The target is a FabA-like domain protein from Prevotella amnii.

Target sequence: MQLKNNLYTIVEKSITEPPCSFTIALNKAHIIYQAHFPGEPITPGVCIVQIGKELLEEYLEDYFSIKLALEIVKVKNVKFISIISPIDASRVEYKIKKLDVLEDFLRVKAQIEVSASGELKCKMSLELRKQC

Starting binder sequence: GIEEAALLLFRLIVRLFDVIDYEDEDDEEEILNILLSLFFGADEDKARELFNKFFSSDDDDDDDDSPNYINSMIKKNILRLAYRTLRRRRRHHQ

Predicted structure:
């Protein structure tokens, strides 16, 4: 299951050593926002985390020129600070603050901050591993 | 459709909740707070406010069509997941 090019699109990215960032555009017409919630679209927290995982895949694929699929094995210290609504801010920045890649992608640890309209919206620490 | 979107959200919640690094072993309120925060993308106070706003327990009118049915399905799945998680943690004693 992938949200890229469905719930969001990447409109800008930086493929440098961290700290680096992605800017995404949320699809406010997406069916998820009709379920969550009619007239008051709120980006689900699980989607915020899933996007983080997908952008890490994008980053690592581009940086190392490989194909890579990751699975989240632990979510540490996720903190939702305020809601992200596509009607308030159509563009969202995902900043990879720290990234450790060990053991040929069997251990990936990332710290990500999510901002919209210059305001921090979410912080998360993820542990991931490559899928075979 | 809207039903498929709700099921997608529930699947994501279940998957991510299994990998949350939570520390409190006897706190059913913490489990519920985490589930609500994952669902709403909001801090605990805001998530509970939104839960009460969209999932009022006195909303039992059967005359409404699609929006109430989807909200009811989502509410049931959130509560069911909280209950299953509490049962797993309570297997934790001696």
């Amino acid at each position: 299951m992938q949200l890229k090019n469905n719930l969001y699109t990447i409109v800008e990215k930086s493929i440098t050593e961290p700290p680096c960032s992605f800017t995404i555009a949320l699809n406010k017409a997406h069916i998820i926002y009709q379920a969550h919630f009619p007239g008051e679209p709120i980006t689900p927290g699980v989607c915020i985390v899933q996007i983080g995982k997908e952008l890490l895949e994008e980053y690592l694929e581009d940086y190392f020129s490989i194909k890579l699929a990751l699975e989240i094995v632990k979510v540490k210290n996720v903190k939702f600070i305020s809601i992200i609504s596509p009607i308030d801010a159509s563009r969202v920045e995902y900043k990879i603050k720290k990234l450790d890649v060990l053991e040929d992608f069997l251990r990936v640890k990332a710290q990500i901050e999510v901002s919209a309209s210059g305001e921090l919206k979410c912080k998360m620490s993820l542990e991931l591993r490559k899928q075979c | 459709g809207i039903e498929e979107a709700a099921l997608l959200l529930f699947r994501l919640i279940v998957r991510l909740f299994d990998v949350i690094d939570y520390e409190d072993e006897d706190d059913e309120e913490e489990i519920l707070n985490i589930l609500l925060s994952l669902f709403f993308g909001a801090d605990e106070d805001k998530a509970r406010e939104l839960f009460n706003k969209f999932f009022s327990s006195d909303d039992d009118d059967d005359d409404d069509d699609s929006p109430n049915y989807i909200n009811s399905m989502i509410k049931k799945n959130i509560l069911r997941l909280a209950y299953r998680t509490l049962r797993r943690r309570r297997r934790h004693h001696q």

All structures and effects on binding described here are informed guesses from computation, not measured results.

## Variant 1: I2Q

Does I2Q retain, exceed or fall short of the binding of the parent sequence (the best design so far, here the starting binder)?

It is predicted to retain it. In binder helix 1, I2 rests against target Q34 and A35. The polar glutamine finds no lasting partner, while binder R11 gains contact with target M1. The original contacts appear dispensable.

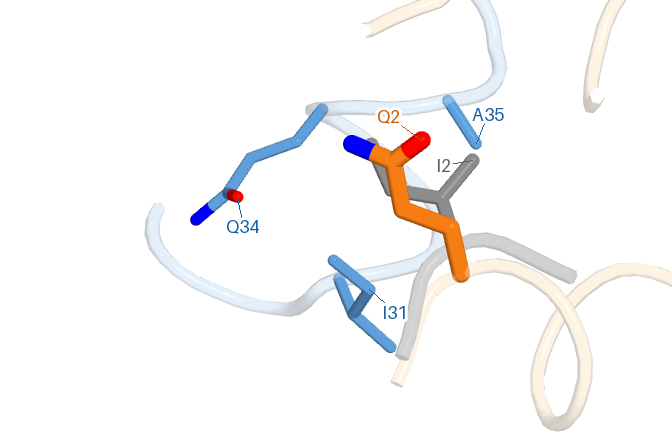
I2Q beside target I31, Q34 and A35, with the old side chain in gray, the new one in orange and target residues in blue. Each close-up shows one of several predicted models, with close polar atoms joined by dashes; the text counts only contacts that most of the models share.

## Variant 2: F54Y

Following F54Y, how does the binder compare with the parent sequence?

It is predicted to bind comparably. Either ring in helix 3 lies against target F37 and E40. Tyrosine adds a hydrogen bond to E40, which may only replace bonds to water.

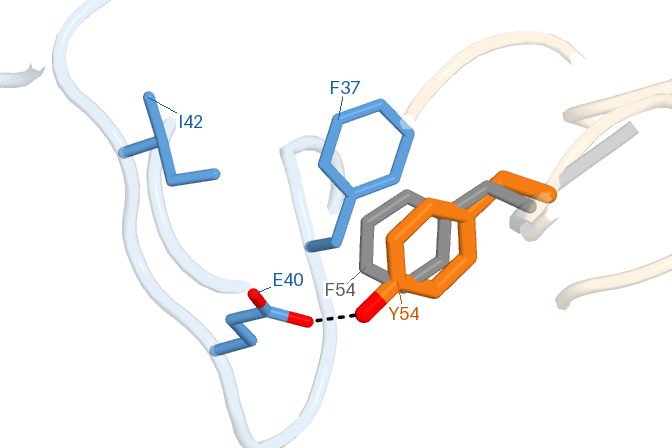
F54Y with target F37, E40 and I42.

## Variant 3: D43V

Is D43V predicted to be the better binder?

No, it is predicted to be worse. This loop residue keeps its backbone hydrogen bond to target F80, so the contacts do not explain the decline. Aspartate may suit the loop's shape better than branched, hydrophobic valine.

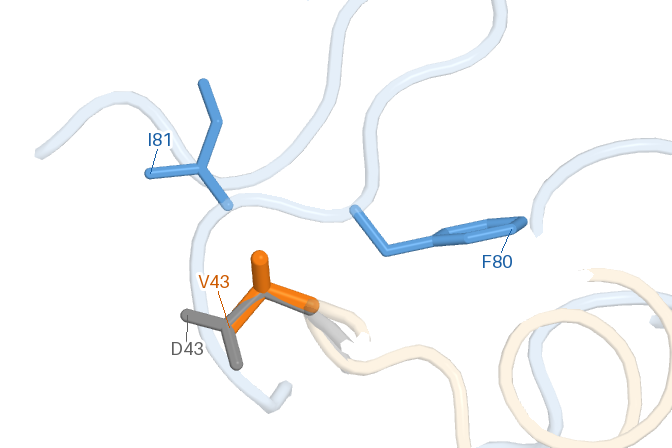
D43V near target F80 and I81.

## Variant 4: I20S

What is the verdict on I20S?

Neutral, by prediction. In the loop after helix 1, I20 leans on target V75, which the smaller serine only grazes. Binder D21 and S37 also lose contacts, but new ones may compensate, including a backbone hydrogen bond from binder F39 to target G45.

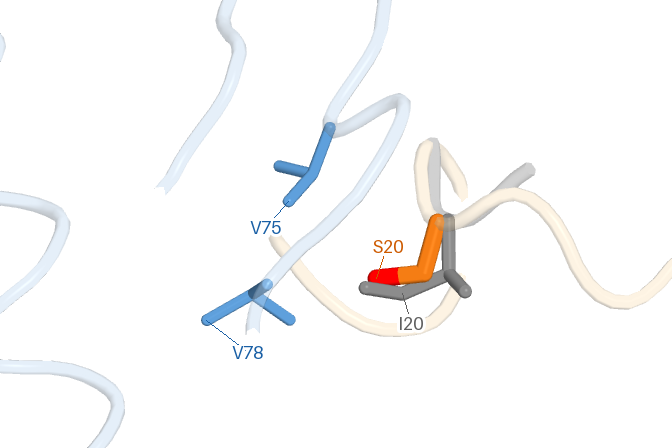
I20S near target V75 and V78.

## Variant 5: L8F

Is L8F favourable or unfavourable for binding?

Neither; the prediction looks neutral. L8, in helix 1, touches target M1 and I32, and phenylalanine additionally reaches target L3. This hydrophobic patch seems to accept a ring without rewarding it.

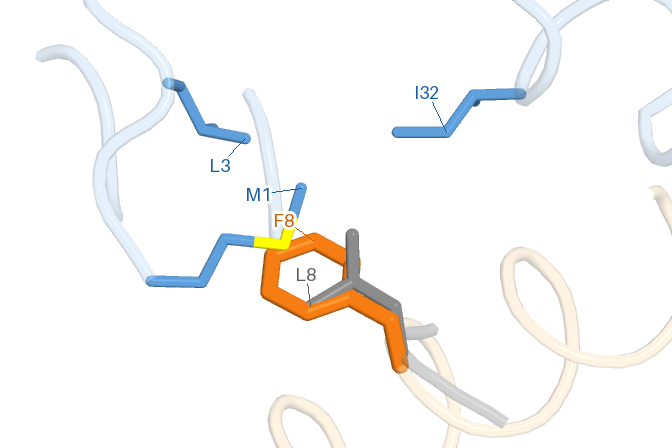
L8F with target M1, L3 and I32.

## Variant 6: F40Y+K46L

What happens to binding when the binder carries F40Y+K46L?

Predicted binding deteriorates, and the parent sequence stays. Position 40, in helix 2, still meets target F37, and position 46, in helix 3, still only brushes target I83. These contacts offer no explanation. The added hydroxyl or the lost charge could be responsible, but neither is tested alone.

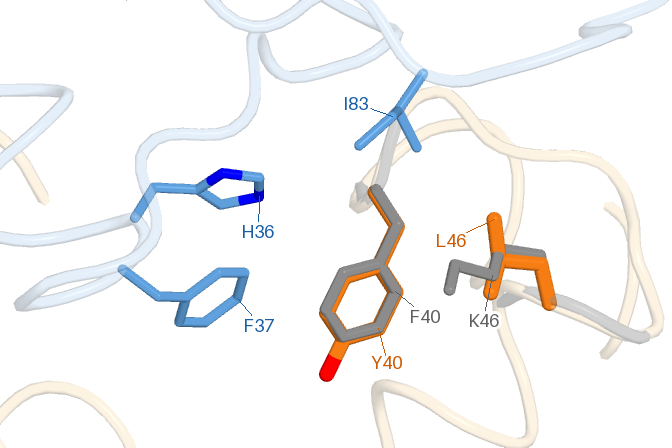
F40Y+K46L with target H36, F37 and I83.

## Variant 7: F55D

Does F55D retain, exceed or fall short of the parent sequence's binding?

It is predicted to fall short. F55, in helix 3, sits against target F37. Aspartate loses that contact, and neighbouring binder F54 loses touch with target E40. A small, charged side chain is probably a poor replacement in this aromatic cluster.

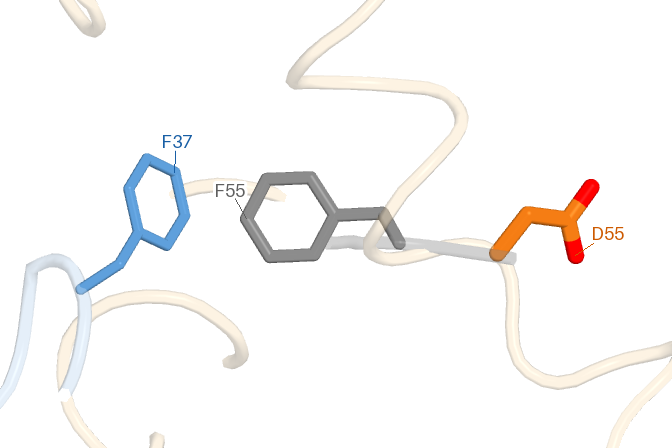
F55D beside target F37.

## Variant 8: L9M+R15I

Following L9M+R15I, how does the binder compare with the parent sequence?

Its computed binding is comparable. Both mutations lie in helix 1. Flexible, hydrophobic methionine preserves leucine's contacts with target I32, H36 and P44. Isoleucine cannot make arginine's hydrogen bond to the backbone of target I72, which therefore seems nonessential.

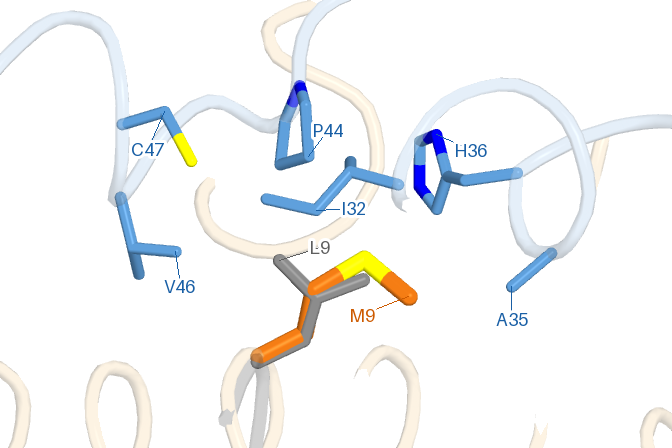
L9M among target I32, A35, H36, P44, V46 and C47.

## Variant 9: D21L+G41F

Is D21L+G41F predicted to be the better binder?

No, it is predicted to be far worse. Both positions are in loops. Leucine loses D21's contacts with target K74 and K76 and its backbone hydrogen bond to target V75.

Binder G41 lies close to target G45, I48, F80, S82 and I83. Phenylalanine presses against these and extends to target I84, K121 and C122. It may crowd the site or strain a loop that needs glycine's flexibility, though this variant cannot separate the two mutations.

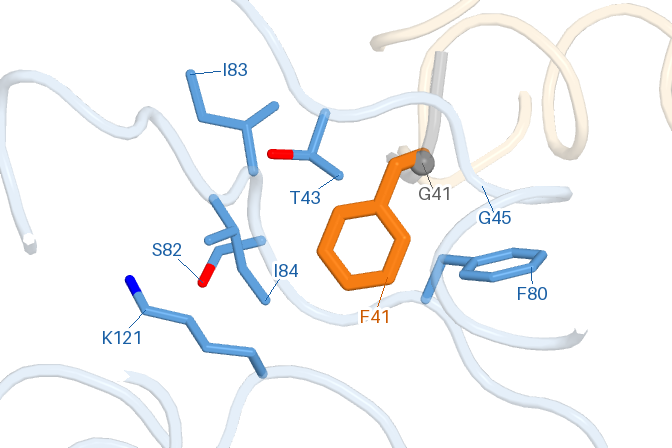
G41F among target T43, G45, F80, S82, I83, I84 and K121.

## Variant 10: A5M

What is the verdict on A5M?

It is expected to be neutral. Alanine in helix 1 already touches target I31 and I32, and the longer methionine finds no new partner. Extra bulk seems to add little here.

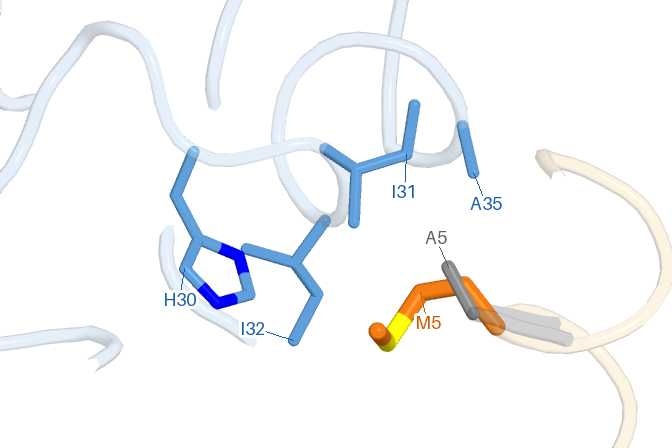
A5M near target H30, I31, I32 and A35.

## Variant 11: L38Y

Is L38Y favourable or unfavourable for binding?

Neither, according to the prediction. This helix 2 residue keeps its backbone hydrogen bonds to target G45 and V46 and its contact with target F80. The ring trades side-chain contact with target V46 for V49, V75 and V78, while binder I20 and S37 lose their contacts. Gains and losses may cancel.

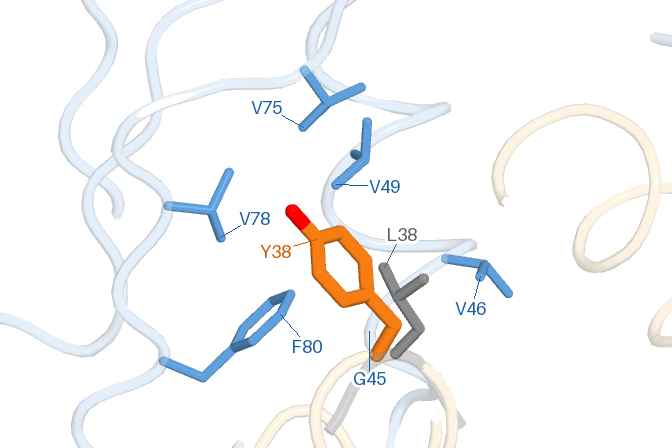
L38Y with target G45, V46, V49, V75, V78 and F80.

## Variant 12: D21N

What happens to binding when the binder carries D21N?

Predicted binding stays level. Uncharged asparagine gives up this loop position's contacts with target K74, V75 and K76, much as leucine does. That points to G41F as the likelier cause of the large drop in variant 9, although leucine could carry a cost of its own.

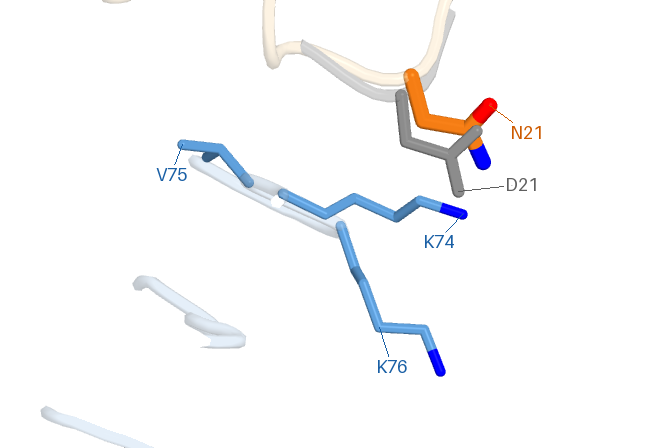
D21N near target K74, V75 and K76.

## Variant 13: L9I+I20N

Does L9I+I20N retain, exceed or fall short of the parent sequence's binding?

It is expected to retain it. In helix 1, isoleucine keeps target H36 and P44 but loses I32. Asparagine in the loop only skims target V75 and V78, and binder F39 again gains a backbone hydrogen bond to target G45. As with serine, a polar residue seems tolerated at position 20.

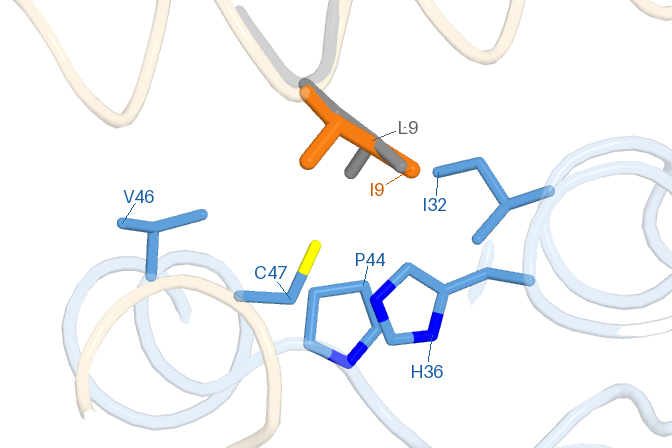
L9I with target I32, H36, P44, V46 and C47.

## Variant 14: L12A

Following L12A, how does the binder compare with the parent sequence?

It is predicted to bind comparably. From helix 1, L12 reaches target M1, V46 and Q50. Alanine keeps only V46, while binder L16 gains contact with target V75. Leucine's bulk apparently contributes little beside the polar Q50.

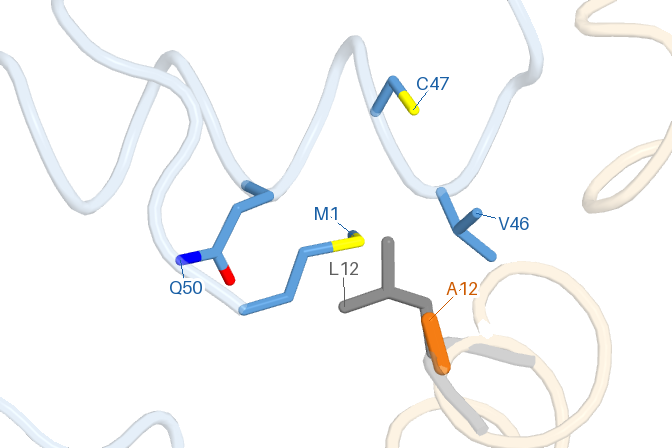
L12A near target M1, V46, C47 and Q50.

## Variant 15: A6L

Is A6L predicted to be the better binder?

Yes, it is predicted to be better and becomes the parent sequence. A6, in helix 1, has no lasting target contact, whereas leucine reaches target A35. Covering this small hydrophobic surface plausibly helps. Other contacts shift too: binder V19 gains target K74, while binder A5, L9 and D21 lose target I31, H36 and K76, respectively.

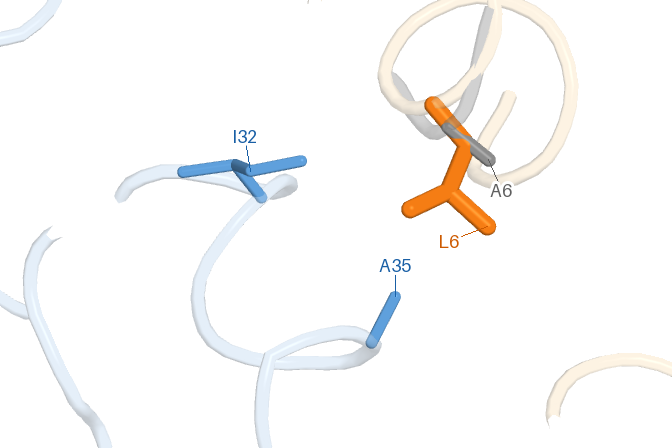
A6L beside target I32 and A35.

## Variant 16: L12R+S37T

What is the verdict on L12R+S37T, added to the parent sequence carrying A6L?

They are predicted to be beneficial, and both are kept. In helix 1, arginine preserves leucine's contacts with target V46 and Q50 and adds hydrogen bonds to Q50 and the backbone of target M1. In helix 2, threonine touches target F80, as serine does. Binder L16 also gains target V75.

Arginine's long stem and polar tip may suit this mixed surface, offering bonds that neither leucine nor alanine can make. Still, neither mutation is tested alone, so the gain belongs to the pair.

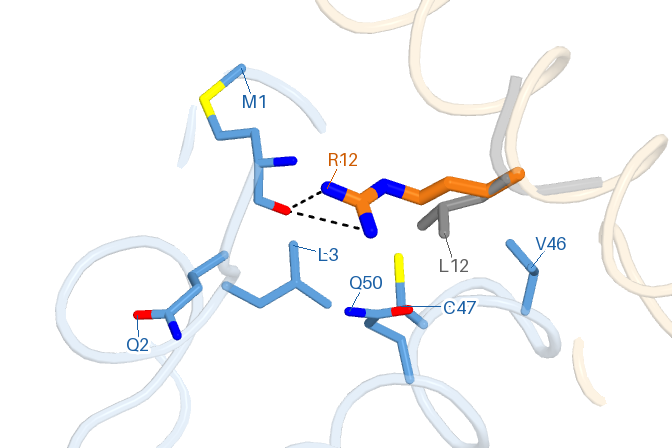
L12R with target M1, Q2, L3, V46, C47 and Q50.

## What this target wants

The best design carries A6L+L12R+S37T. It is predicted to bind far better than the starting binder, with a confidently modelled interface.

Final binder sequence: GIEEALLLLFRRIVRLFDVIDYEDEDDEEEILNILLTLFFGADEDKARELFNKFFSSDDDDDDDDSPNYINSMIKKNILRLAYRTLRRRRRHHQ

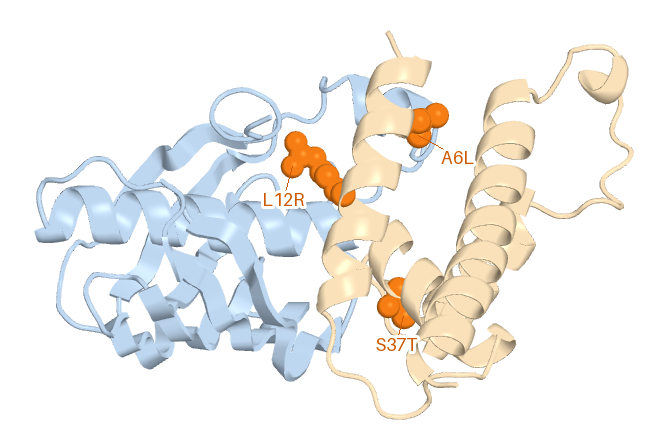
The final complex, with the target in pale blue, the binder in pale orange and side chains that differ from the start as orange spheres.

Along binder helix 1, the predictions favour hydrophobic side chains: L6 against target A35, and L9, I13 and L16 around target V46. At position 12 they favour arginine reaching target M1 and Q50, at least alongside T37.

They also favour keeping the aromatic cluster of binder F39, F40, F54 and F55 around target F37. Backbone hydrogen bonds persist from binder V19 to target V75, L38 to G45 and V46, F39 to H36, and D43 to F80. Binder L50 against target I42 and the salt bridge from binder K53 to target E40 remain, but are untested.

Binder positions 2, 15, 20 and 21 tolerate lost contacts, and larger side chains at 5, 8 and 38 bring no predicted gain. The predictions argue against F55D, D43V, F40Y+K46L and especially D21L+G41F, so keeping glycine at position 41 is the cautious choice.